# Reading the interface between a minibinder and an FtsJ-domain protein

The target was a bacterial protein containing a ribosomal RNA methyltransferase FtsJ domain. Its binding site was built largely from loops, with some helical residues, and mixed aromatic side chains with polar and charged groups.

Target sequence: MASDKFVSRGGIKLQAALDKFKVEVENKVVLDVGSSTGGFVDCLLANGAKKVYALDTAYGELAWKLRNDPRVVVMERTNILYLDSLPEKMDLITIDCGWTKLELVLPVVKKFLKDDGVIIALLKPQYETDKKNLVKGVVSQDLVESIKNEVMTKINDLGFKVQNQMESPILGGGGNKEYLLYITATSSP

Starting minibinder, 65 residues: MKEENLDGEQLDILYLLAEVYPRLERFVKGEITDPRERKQFTDFFGITEEEARGYYEINKKKRAQ

Predicted starting complex, target first:
Amino acid sequence: MASDKFVSRGGIKLQAALDKFKVEVENKVVLDVGSSTGGFVDCLLANGAKKVYALDTAYGELAWKLRNDPRVVVMERTNILYLDSLPEKMDLITIDCGWTKLELVLPVVKKFLKDDGVIIALLKPQYETDKKNLVKGVVSQDLVESIKNEVMTKINDLGFKVQNQMESPILGGGGNKEYLLYITATSSP
Amino acid sequence: MKEENLDGEQLDILYLLAEVYPRLERFVKGEITDPRERKQFTDFFGITEEEARGYYEINKKKRAQ
């Protein structure tokens, strides 16, 4: 690229979702699950987030400029699946957990979300499907849509609603199509 | 472990691990110490720790080319 806007290409994926879904980030409190180098974090800060909880199981991966930004609360060596509490509820939760399936993450993060909060999740079909549906780690083009729909159905069955979706503007590192999902929790008990 | 000797399932694993190479590297180097995290990683990919090292070495060589 002639210029890189974010510390990783992940930021490009999130920016496209923020634009398409019209999600307001200015002055919001955000939990980023799976921060890695911090592409999503970087994007959130660039869009005016008040505070970003940058959560990752790894240690030392978050880019130095983000680690030193006073708006970023670094939560390394933290697995979202086992996190009991946060100091406050979130306006927005962004999810990019790699191999951890969305059906495991979404129920856990619901308790951290404000009643009117929203979720943007990156769907990686290659990690959501049986390995038999892969060829050298890539989901066959004719299966991608059905896998995406199966994941969305599971999300709805868990008490969430996928309000909107889009194909990521860039492929994953292995060449797989990926999707950004705009998700809200349903109000049903 | 050599790439040319891997079967189809092993090739899928190799390529899926390539997409999370920084995490694979930290796992192999012992930087992920929580037993629950280590088990979650190996269970998901269906690999042993020895196999993880094998896949790591293949991916490391491929990235150096």

Each variant was made from the best design so far, called the baseline, and compared with it. All structures and binding changes described here were predicted by computation, not observed in experiments.

## Helices 2 and 3 around target W99

The first variant combined E37D and Q40H in binder helix 3. E37 had rested against target T57 and N79, while Q40 only grazed target N79, L81, W99 and T100. Computed binding went up, and both mutations entered the baseline. D37 hydrogen-bonded to target N79, and H40 to target T100 and the W99 backbone. These bonds probably helped, though neither mutation could be credited alone.

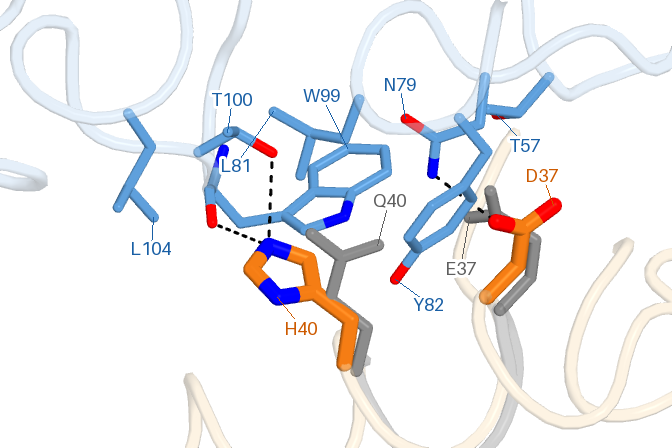
Q40H and E37D near target N79, W99 and T100, with old side chains gray, new ones orange and target residues blue. The close-ups each come from a single predicted structure, whose polar contacts are dashed; the text goes by what most predictions agree on, which may be fewer bonds.

Next came R23K with F44L. R23, in helix 2, had formed salt bridges with target D56 and E61, hydrogen-bonded to T57 and touched A58 and W99. F44, in helix 3, had lain against target W99 and Y127, its backbone bonded to K131. The modelled interface deteriorated sharply, with no reliable placement of the binder. Losing an aromatic ring may have mattered, but the two effects could not be separated.

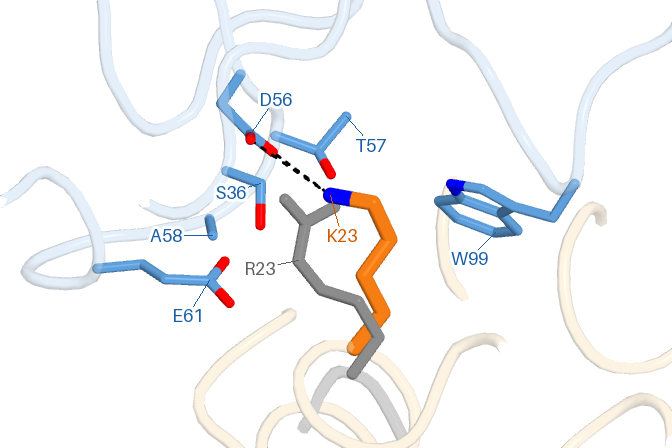
R23K beside target D56, T57, E61 and W99.

F44Y added a hydroxyl to that same ring beside target W99 and Y127. It was predicted to be damaging. Y44 kept the old contacts and bonded to the target Y127 backbone, but binder H40 lost its bond to the W99 backbone. Accommodating the hydroxyl may have disturbed this neighbor.

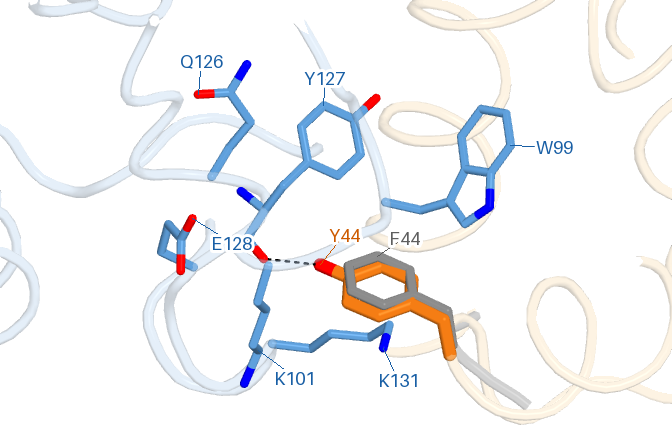
F44Y beside target W99, Y127 and K131.

## The polar contacts

D12S changed a helix 1 aspartate that had touched target L134 and hydrogen-bonded to the backbone of K136 and G137. The modelled interface improved, and S12 was carried forward. Serine retained those contacts and also bonded to the target L134 backbone. Its small hydroxyl, able to both donate and accept hydrogen bonds, plausibly suited this loop better than a carboxylate.

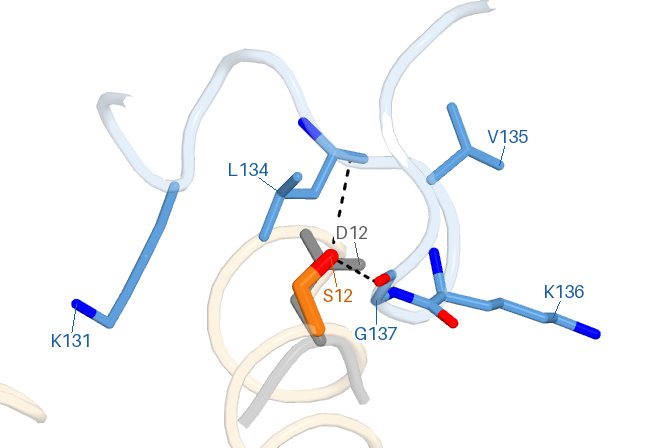
D12S against target L134, K136 and G137.

R23K was then paired with R36N. R23 had bridged to target D56 and E61, while R36, in helix 3, had leaned on target Y82. Computed binding went down. K23 preserved the salt bridges but lost the bond to target T57, and N36 still touched Y82. Either substitution could have been responsible.

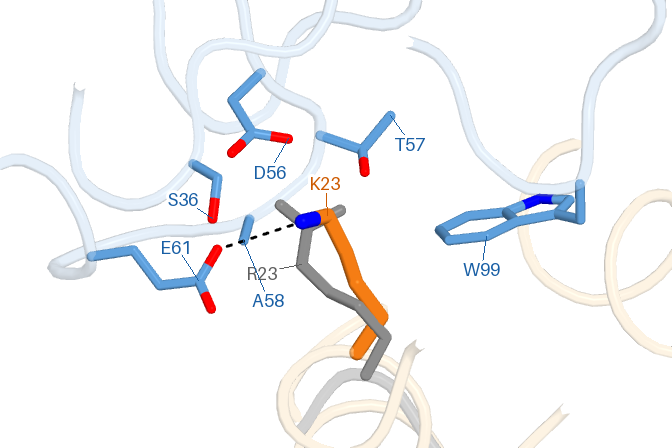
R23K with target D56, T57, A58 and E61.

S12F put a phenyl ring where serine had bonded to the backbone of target L134, K136 and G137. The change was predicted to be severely damaging, and the binder's position became uncertain. Phenylalanine's side chain could not make those bonds and probably crowded the loop.

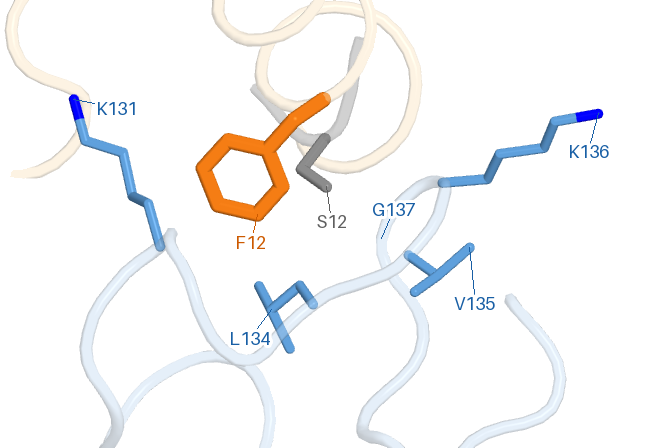
S12F beside the target loop from L134 to G137.

## Along helices 1 and 3

L16V shortened a helix 1 leucine nestled among target Q126, Y127, K131, L134 and G137. Computed binding fell steeply. V16 kept the backbone hydrogen bond to target Y127 and still touched Y127 and G137, but no longer reached the others. Valine seemed too short to fill the space.

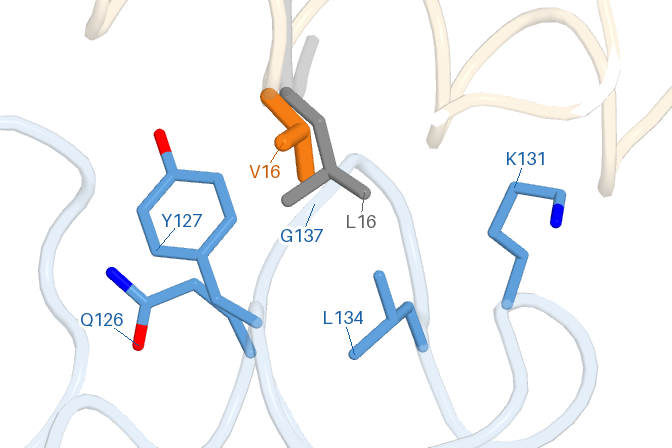
L16V among target Q126, Y127, K131 and L134.

D37K reversed the charge of the helix 3 residue bonded to target N79. The modelled interface deteriorated badly, leaving no dependable arrangement to inspect. A long, positive lysine may have been unable to reproduce the short aspartate's hydrogen bond.

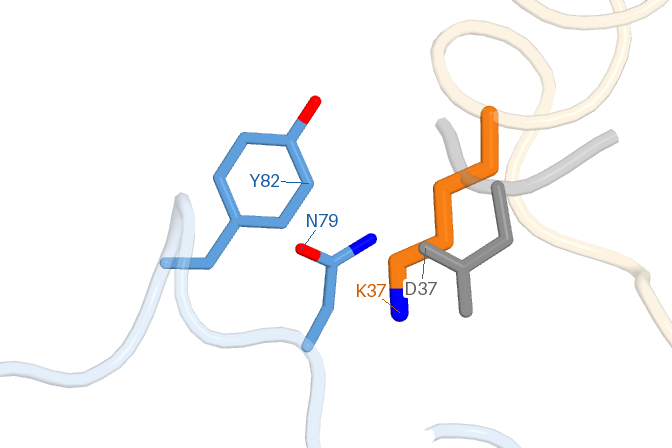
D37K near target N79 and Y82.

In helix 1, I13Y replaced an isoleucine lying against target K131. This was predicted to be highly damaging. Y13 still touched K131, so the contacts did not explain the loss.

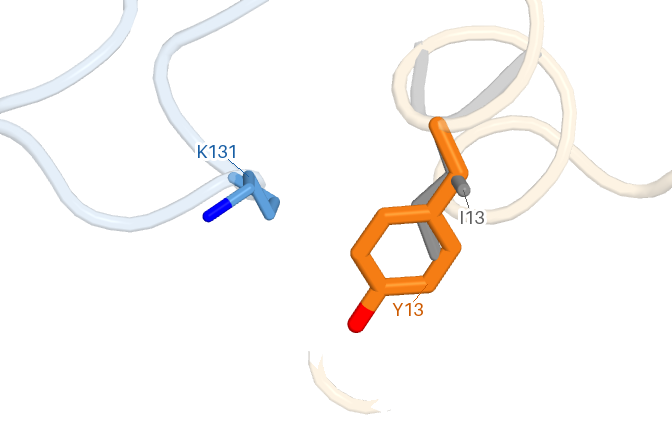
I13Y next to target K131.

L16Y placed a larger side chain in leucine's spot among target Q126, Y127, K131, L134 and G137. Computed binding dropped sharply, and no trustworthy complex emerged. Together with the valine result, this suggested a space closely matched to leucine's size and shape.

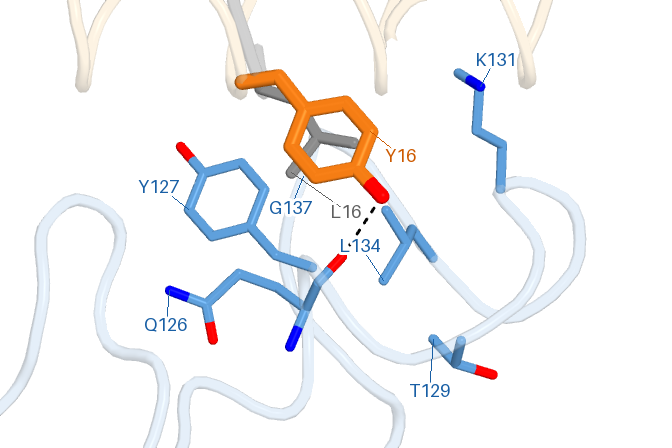
L16Y among target Q126, Y127, L134 and G137.

## Helix 2 and the aromatic patch

R23V exchanged the arginine that had reached target D56, T57, A58, E61 and W99 for a small hydrophobic residue. It was predicted to be tolerated, with essentially no change, and the baseline kept R23. V23 touched only W99, while binder R26 gained contact with target A58 and binder H40 with W99. The salt bridges appeared dispensable, perhaps because water competes well for such charges or because neighbors compensated.

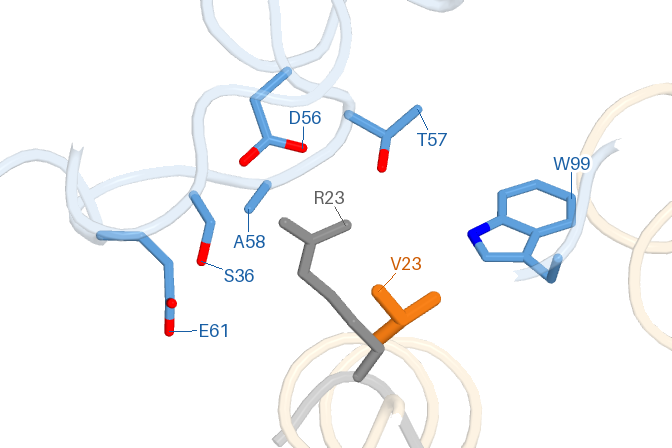
R23V near target D56, E61 and W99.

Another variant joined L16V to F45H. L16 had sat among target Q126, Y127 and their neighbors, and F45, in helix 3, against target W99 and Y127. The modelled interface deteriorated greatly. V16 touched only target Y127 and K131, and H45 made no lasting contact. Lost hydrophobic packing was a likely cause, but L16V had been very damaging alone, so histidine's share remained unknown.

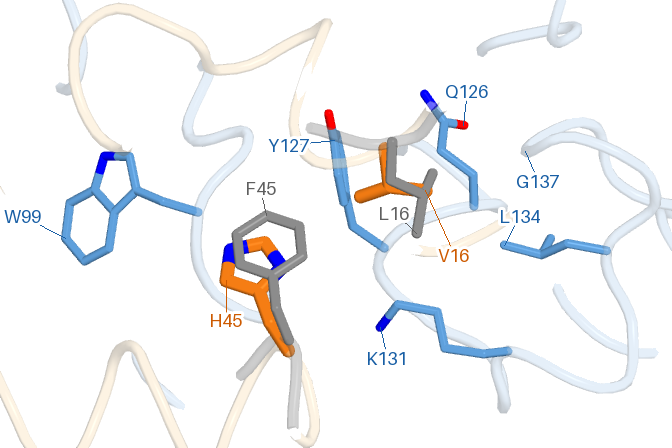
L16V and F45H around target W99, Y127 and K131.

E19Y replaced a helix 1 glutamate that had hydrogen-bonded to target Q126 and touched G174. Computed binding went far down, and the binder could not be placed with confidence. A rigid ring may have fitted poorly against the target's glycine-rich loop while sacrificing the glutamate's bond.

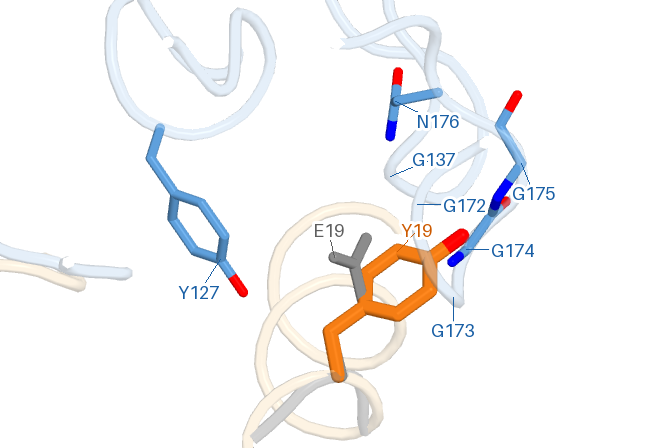
E19Y, laid onto the earlier design's pose, near target G173, G174 and N176.

## Facing target Y82, W99 and K131

R36I swapped the arginine resting on target Y82 for a branched hydrocarbon. It was predicted to be damaging. I36 still touched Y82, but binder H40 lost its hydrogen bonds to target W99 and T100. Arginine may have offered an attraction between its positive charge and the aromatic ring that isoleucine could not.

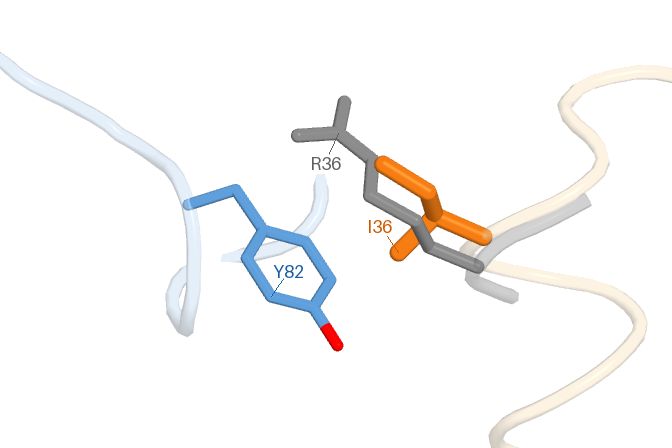
R36I beside target Y82.

F44H introduced a smaller, polar ring where phenylalanine had contacted target W99, K101 and Y127. Computed binding went up, and H44 joined the baseline. It kept those contacts and the backbone bond to target K131, and added a hydrogen bond to the W99 backbone. Binder H40 gave up its own bond there but settled against target W99, T100 and L104. Histidine probably supplied ring packing and a polar partner without tyrosine's extra length.

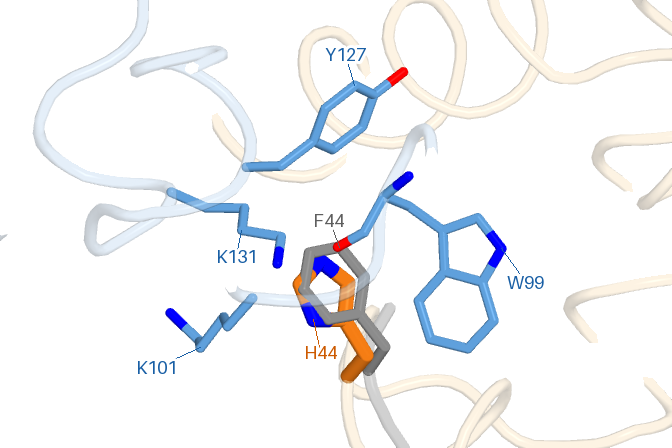
F44H among target W99, K101, Y127 and K131.

R36D put an acid in place of the arginine on target Y82. The modelled interface deteriorated severely. D36 still met Y82, and binder E19 now lay near the like-charged target E178. That repulsion, along with losing a positive charge beside the ring, may have contributed.

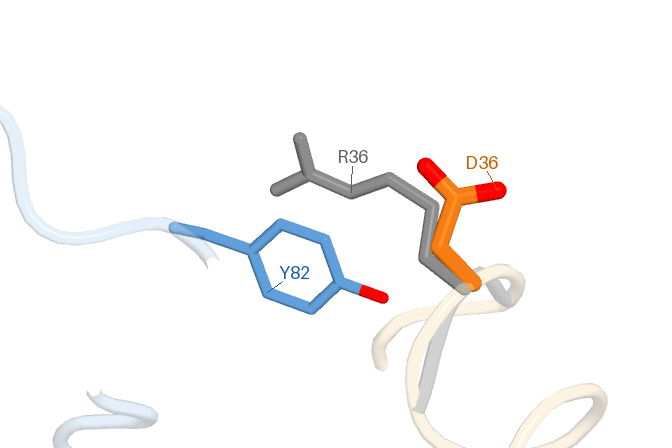
R36D next to target Y82.

R36Q and H44F together altered the arginine on target Y82 and the histidine bonded to the target W99 backbone. The pair was predicted to be strongly damaging. Q36 and F44 kept their packing partners, but the W99 bond disappeared and binder H40 traded its packing against target T100 and L104 for a hydrogen bond to T100. Earlier variants suggested a cost at both positions, although R36Q was never tried alone.

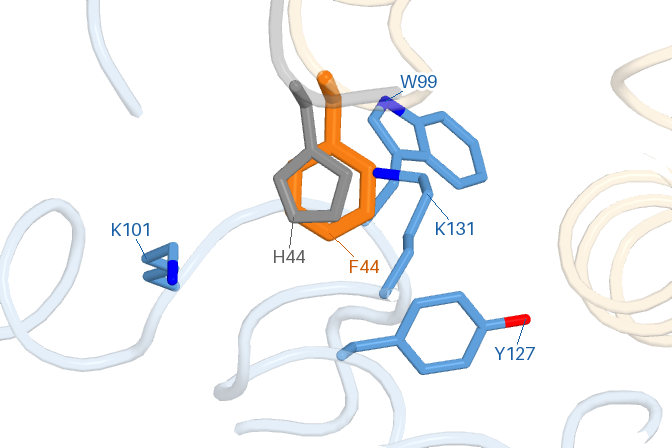
H44F beside target W99, K101 and Y127.

E9Y changed a helix 1 glutamate that had touched target K131. Computed binding declined. Y9 kept that contact, and binder F45 also reached K131. Removing a negative charge near the lysine may have mattered, though E9 had shown no salt bridge.

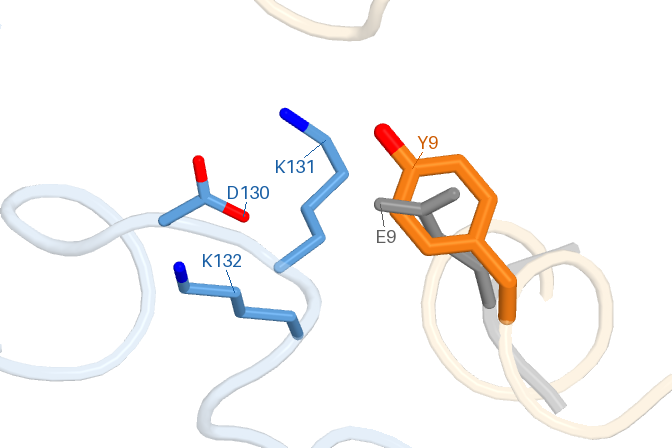
E9Y near target D130, K131 and K132.

## The whole interface

The best design carried D12S, E37D, Q40H and F44H. Its computed binding was far better than the starting design's, and its interface was modelled with confidence.

Final sequence: MKEENLDGEQLSILYLLAEVYPRLERFVKGEITDPRDRKHFTDHFGITEEEARGYYEINKKKRAQ

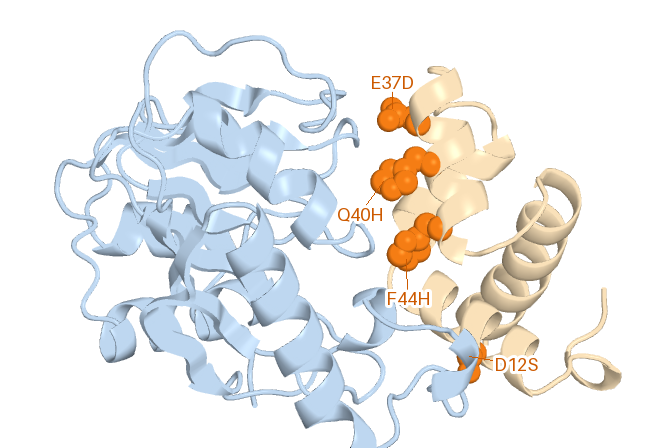
The final complex, with the target pale blue, the binder pale orange and side chains that differ from the start as orange spheres.

The predictions favored a binder that surrounded target W99 and Y127 with well-fitted side chains. Binder position 16 preferred leucine to both a smaller and a larger residue, and position 44 preferred histidine to phenylalanine or tyrosine. Binder V20, F41 and F45 completed this packing, though none was varied alone.

Around that center, the predictions favored a small hydrogen-bonding serine at binder position 12, the D37 and H40 pair, and arginine at 36 against target Y82. Binder position 23 was more forgiving, accepting valine despite the lost salt bridges. The changes to avoid were bulky aromatics at binder positions 9, 12, 13, 16 and 19, and charge reversals at 36 and 37.